Editing a minibinder against barrier-to-autointegration factor-like protein

The target is barrier-to-autointegration factor-like protein from Sarcophilus harrisii.

Target sequence: MPIHNILKLQRAKLQYRRDNCIAFLLFIFRISEYNNQILDQQFLVVLWRLTHDFVPFFFLLMSSVLQRMTDYLSVKLRTFLGEPIGEKCVSFVDGVDKDLAVKLIESGFDKAYVLLGQYLLMHKKEDDFQMWLMLACGATQREAQKISRCLREWSITFL

Starting binder: SEIAFAERVLEQLRRGEEGDDDEVNEMLSNMTEEERRELLEELEIMLPMYFFFHFFFHHFFLKQ

Structure prediction before any mutation:
Amino acid sequence: MPIHNILKLQRAKLQYRRDNCIAFLLFIFRISEYNNQILDQQFLVVLWRLTHDFVPFFFLLMSSVLQRMTDYLSVKLRTFLGEPIGEKCVSFVDGVDKDLAVKLIESGFDKAYVLLGQYLLMHKKEDDFQMWLMLACGATQREAQKISRCLREWSITFL
Amino acid sequence: SEIAFAERVLEQLRRGEEGDDDEVNEMLSNMTEEERRELLEELEIMLPMYFFFHFFFHHFFLKQ
């Protein structure tokens, strides 16, 4: 069975079990809010017995969703790290938007490898590199931090 | 803070409009419409379950 079909089948099973689990957990949670005395130790043991089969599902779902959100937040970073640096424009470096790219190009840093070279010439001293980006190139502190992280991760991976 | 970010993402996905949260806007701009719909469905289930198990853990393990 192709692996993507297996993943689709497991997702469908998880979604079906997910709906039933959620209805039950919302019912239990509502009862707990209504009657605080129901949260004694014996109730917690019974609740654990009823819900422990769903605990691996919850951790799988939570891990998958949180990891995917992290992946989407850093797509530009992961794209930069996953491809040869080549002749990419400086705008491909995470943290370099259109406005900053214009300033960098005007300063002679038109390619990603040129900006990487500047980082390396500054001995990977991130505070000095970030300060240089802000003072000489007009980057904000947030942009300088993103650029510094992007080049650091690249150099760890490939150098 | 990951859960708080997830709550902000869920709220913006429910509205279907770009908000004033730059981090959420950046993440959502990297997603297709199908991916955003899928994330919305998953967050609608995950967040109530997270708060339930967080409450359960607090009462079972920290008060025992």

All structures and binding outcomes here are computer predictions, and none comes from an experiment.

The first mutant is D22N, in binder helix 2, where D22 has no lasting contact with the target. With this edit, the predicted complex is about as stable as before. N22 hydrogen-bonds to target D97, apparently to little effect, and the starting design remains the running best.

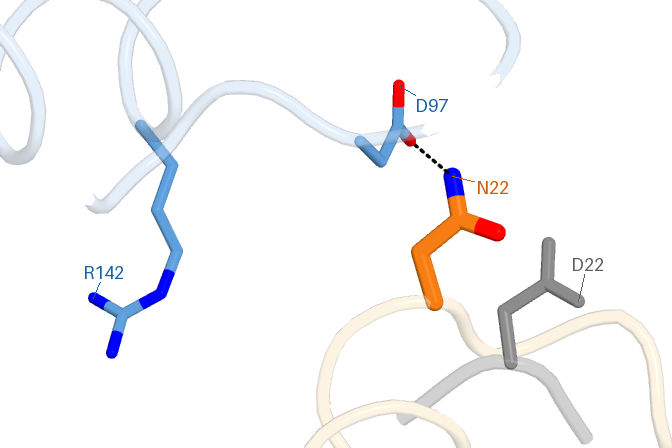
D22N near target D97 and R142, with the old side chain gray, the new one orange and target residues blue. In every panel, a dashed line is a polar contact in that particular model; the description keeps to bonds found in a majority of the models.

Next come A6L, E23W, E42L and F56Y. Binder A6 touches target M69, E23 grazes L73 and R142, E42 forms salt bridges with R11 and R68, and F56 lies against L44, L47 and W48. When these edits are modeled, the complex is destabilized, and they are dropped. No reliable pose emerges. Leucine cannot form those salt bridges, but any of the edits could be responsible.

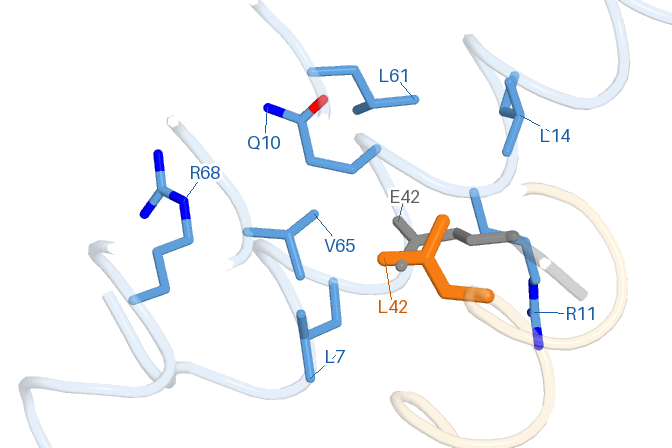
E42L among target R11, L61, V65 and R68.

E2I, F5V, M27F and H59N follow. In binder helix 1, E2 touches target L66 and F5 touches M69. Further along, M27 rests on M69, Y72 and L73, and H59 brushes L44. This mutant shows reduced predicted binding and is set aside. Its placement is uncertain, so contacts cannot explain the loss.

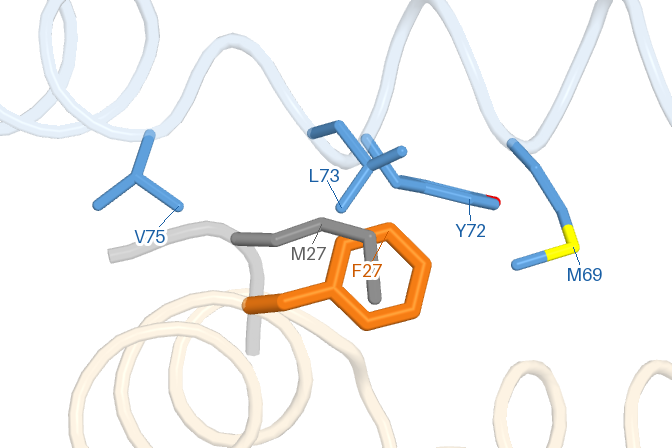
M27F beside target M69, Y72, L73 and V75.

The next mutant combines E23T, E26I, E42D and M49L. Binder E23 grazes the target, E26 pairs with target K146 but lies near the like-charged D94, E42 bridges R11 and R68, and M49 touches L25 and F58. The binder is now predicted to bind more readily and becomes the running best. T23 makes only light contact, I26 meets target K76, and L49 keeps F58. The shorter D42 retains its salt bridges and touches target L61, while binder E41 gains R11 and E38 loses it. Removing the repulsion near D94 may help, though no edit is isolated.

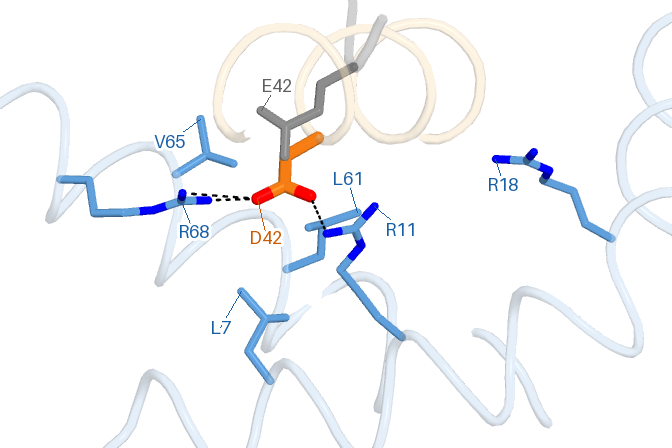
E42D with target R11, L61, V65 and R68.

Consider F5L with D22N. In the running best, binder F5 touches target M69 and L73, and D22 hydrogen-bonds to S91. The pair helps predicted binding and is carried forward. L5 only skims L73 and N22 has no stable partner, but the binder repositions: its E7 pairs with target R30, T23 settles against L73, and E35 hydrogen-bonds to Y72. The gain may come from this new seating. D22N alone was neutral earlier, but in a different background, so the credit stays shared.

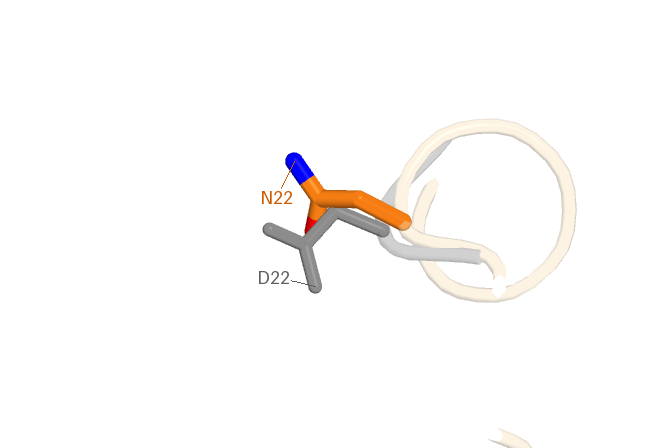
D22N with the old binder overlaid on the new pose and no target residue close enough to draw.

M31P and I45M come next. Binder M31, in the loop before helix 3, touches target Y72, and I45 sits among K13, Y16, F57 and L61. Owing to these edits, the predicted complex weakens greatly, and neither is kept. There is no dependable pose. Proline may constrain the loop, or flexible methionine may fit less well than branched isoleucine.

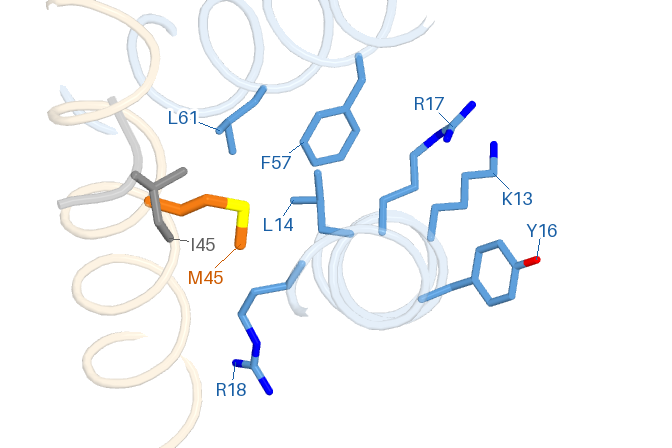
I45M among target K13, Y16, F57 and L61.

F61L changes a residue near the end of binder helix 3 that has no persistent target contact. When it is modeled, the complex is stabilized, making this the running best. The leucine also stays off the target, and neighboring binder F60 loses target L44. The contacts do not explain the gain.

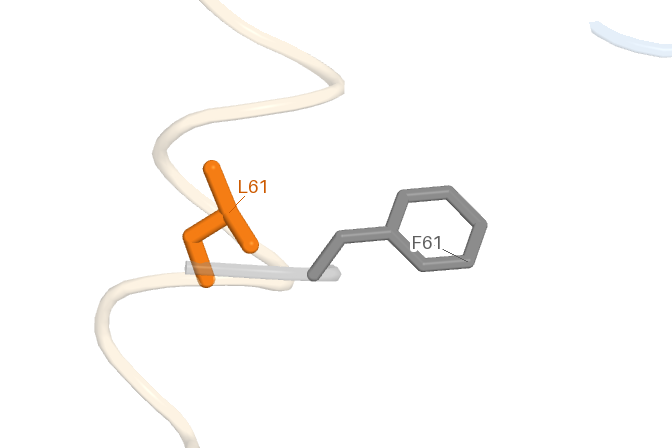
F61L, with no target residue close enough to draw.

E38R reverses the charge of a helix 3 residue that lightly touches target R68. The mutant shows sharply reduced predicted binding and is discarded. Binder R38 lies near target R11 and R68, and repulsion probably helps displace the helix. A cluster of contacts disappears: binder E41 with target R17, D42 with K13, and I45 with Y16.

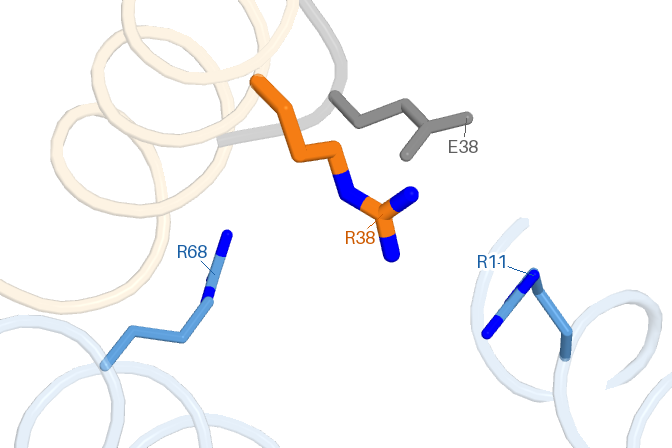
E38R near target R11 and R68.

L49A shortens a binder side chain nestled against target Y16, L26 and F58. The binder is now expected to bind far less readily, so leucine stays. A49 reaches only F58, the binder moves, and the same cluster is lost. Alanine seems too small to fill this hydrophobic site.

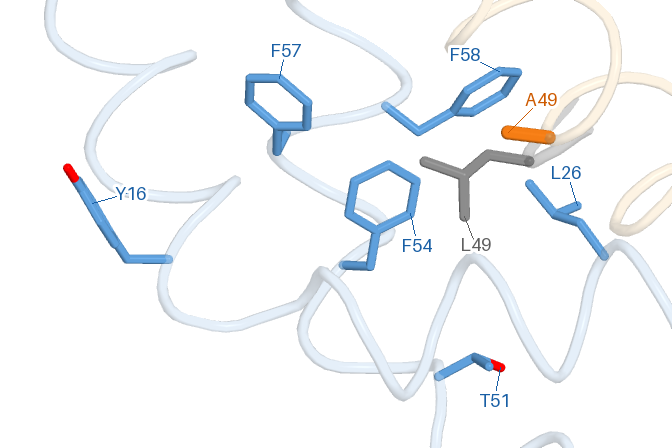
L49A among target Y16, L26 and F58.

Now take I26H and N30W in helix 2. Binder I26 has no consistent partner at this stage, while N30 touches target Y72 and V75. The pair badly hurts predicted binding and is dropped. H26 grazes Y72, W30 keeps Y72 but loses V75, and the binder shifts, again giving up the cluster. The bulky rings may not fit the earlier arrangement.

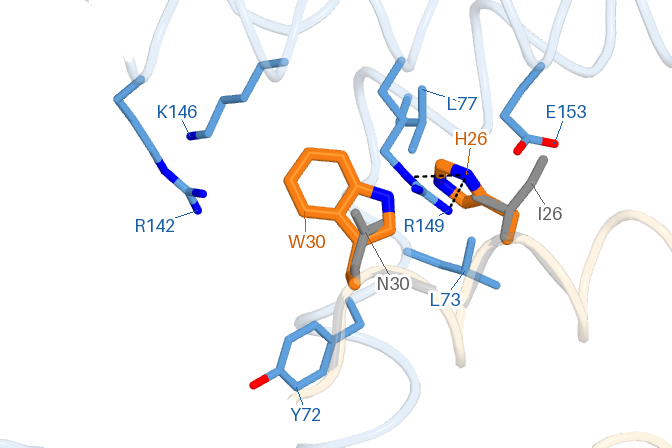
N30W and I26H near target Y72, L73 and L77, with the old binder overlaid on the new pose.

L39A, L49K, F51G and F52P all fall in helix 3. Binder L39 skims target V65, R68 and M69, L49 fills its hydrophobic site, F51 leans on R30, and F52 contacts L26, F29, L47 and W48. With these edits, the predicted complex becomes much weaker, and the running best stands. No trustworthy pose is found. Lysine puts charge among nonpolar residues, while glycine and proline remove aromatic rings and tend to disrupt helices, so several causes are plausible.

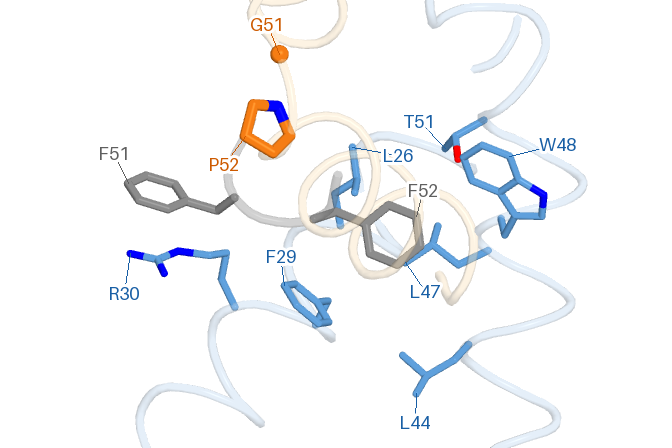
An overlay of F52P and F51G on the earlier pose, near target L26, F29, R30 and W48.

M27Y, D42L, I45Y and L49I are tried together. Binder M27 lies against target M69, Y72 and L73, D42 bridges K13 and R68, and I45 and L49 flank Y16. When this set is modeled, the complex is strongly destabilized, and nothing is kept. The binder cannot be placed with confidence. Lost salt bridges or crowding by tyrosine could each contribute.

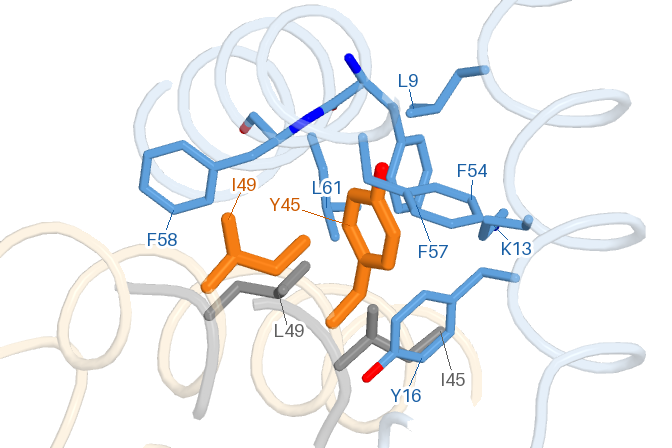
An overlay of I45Y and L49I on the earlier pose, near target K13, Y16, F57 and F58.

E2L replaces the helix 1 glutamate that touches target L66. This mutant shows much lower predicted binding, so glutamate is retained. L2 still touches L66, yet the binder moves and the cluster at target K13, Y16 and R17 is lost. The local contacts do not explain why such an apparently good hydrophobic match fares poorly.

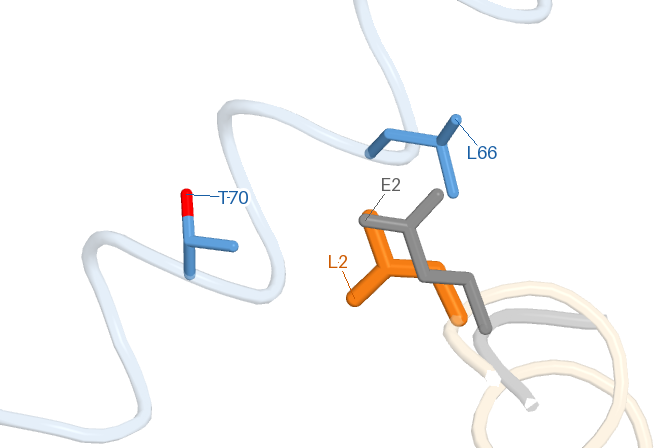
E2L beside target L66 and T70, with the old binder overlaid on the new pose.

Next are E2K, E7G, M46E and F52M. Binder E2 touches target L66, E7 brushes R30, M46 sits against F58, L61, M62 and V65, and F52 occupies the patch between F29 and W48. The binder is now predicted to bind much less readily, and the edits are rejected. Its position is unresolved. Burying glutamate at 46 is a plausible cost, though it is not tested alone.

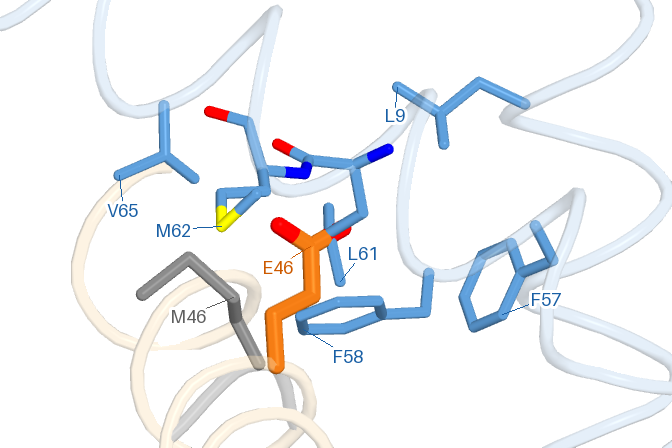
An overlay of M46E on the earlier pose, among target F58, L61, M62 and V65.

Turn to M27L, N30L, D42E and F55M. Binder M27 and N30 both touch target Y72, D42 pairs with K13 and R68, and F55 rests on F29 and L44. The set hurts predicted binding and is not adopted. In an altered pose, L27 loses Y72, while L30 keeps it and makes a backbone hydrogen bond to target R152. E42 keeps R68 but loses K13, and M55 only grazes I38. Side chain shape seems to matter even where charge or hydrophobicity is conserved.

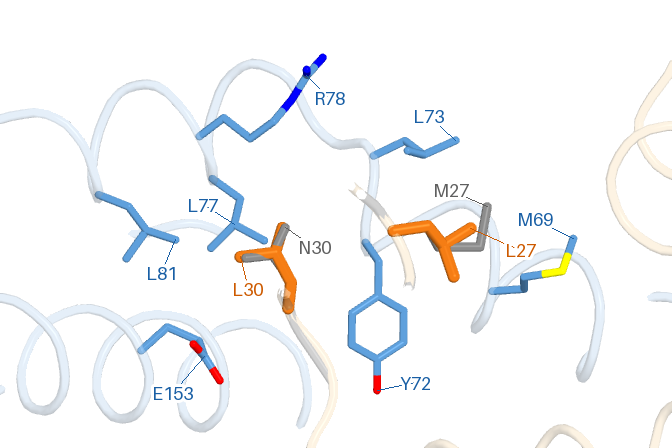
N30L and M27L near target M69, Y72 and L73, with the old binder overlaid on the new pose.

F53W and F56G change two helix 3 residues that touch target W48, with F53 also reaching T51, V55 and F58. Owing to the pair, the predicted complex weakens markedly, and both are dropped. Binder W53 keeps only T51 and V55, G56 has no firm contact, and the helix shifts, losing the cluster at target K13, Y16 and R17. Reduced aromatic packing around W48 is a likely contributor.

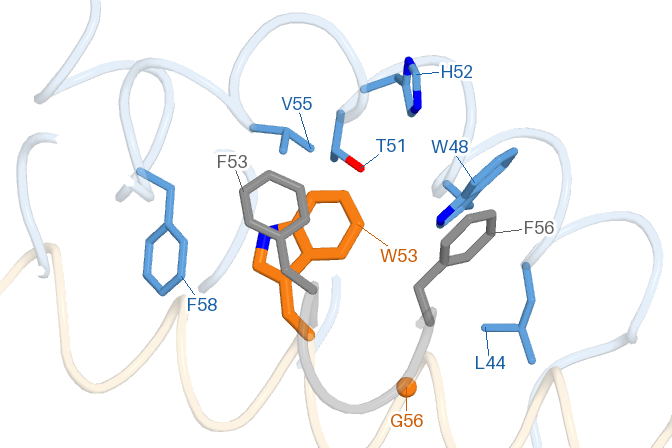
F53W and F56G near target W48, T51, V55 and F58.

The overall best is the mutant produced by F61L, carrying F5L, D22N, E23T, E26I, E42D, M49L and F61L. It is predicted to bind far better than the start, with a confidently modeled interface.

Final binder: SEIALAERVLEQLRRGEEGDDNTVNIMLSNMTEEERRELLEDLEIMLPLYFFFHFFFHHFLLKQ

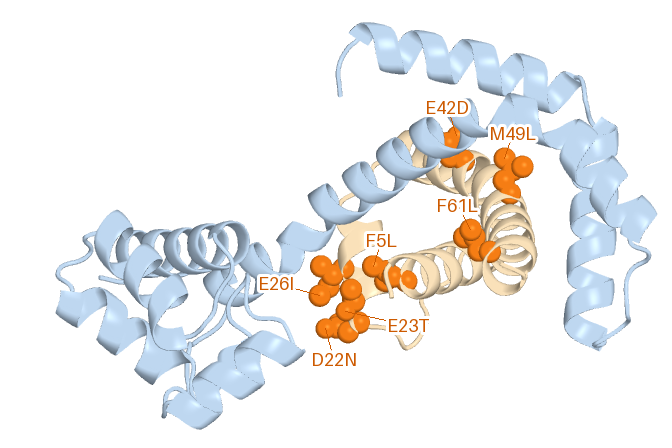
The whole final complex, with the target pale blue, the binder pale orange and side chains that differ from the start as orange spheres.

For this target, the predictions favor a long hydrophobic helix face. Binder I45, M46 and L49 cover target Y16, L26, F57, F58, L61, M62 and V65, with the clearest evidence for a side chain as large as leucine at 49. Binder F52, F53, F55, F56 and F57 supply aromatic rings around target F29 and W48. Beside that face, the predictions favor acids, with binder E41 meeting target R17 and D42 meeting K13 and R68. Binder M27, N30, M31 and E35 gather around target Y72, combining nonpolar packing with a hydrogen bond from E35.

The single edits to avoid are arginine at binder position 38, alanine at 49 and leucine at 2. Combined edits also suggest, less certainly, avoiding charge at 46 or 49, loss of the acid at 42, bulky rings at 26, 27 and 30, and glycine or proline within the aromatic stretch.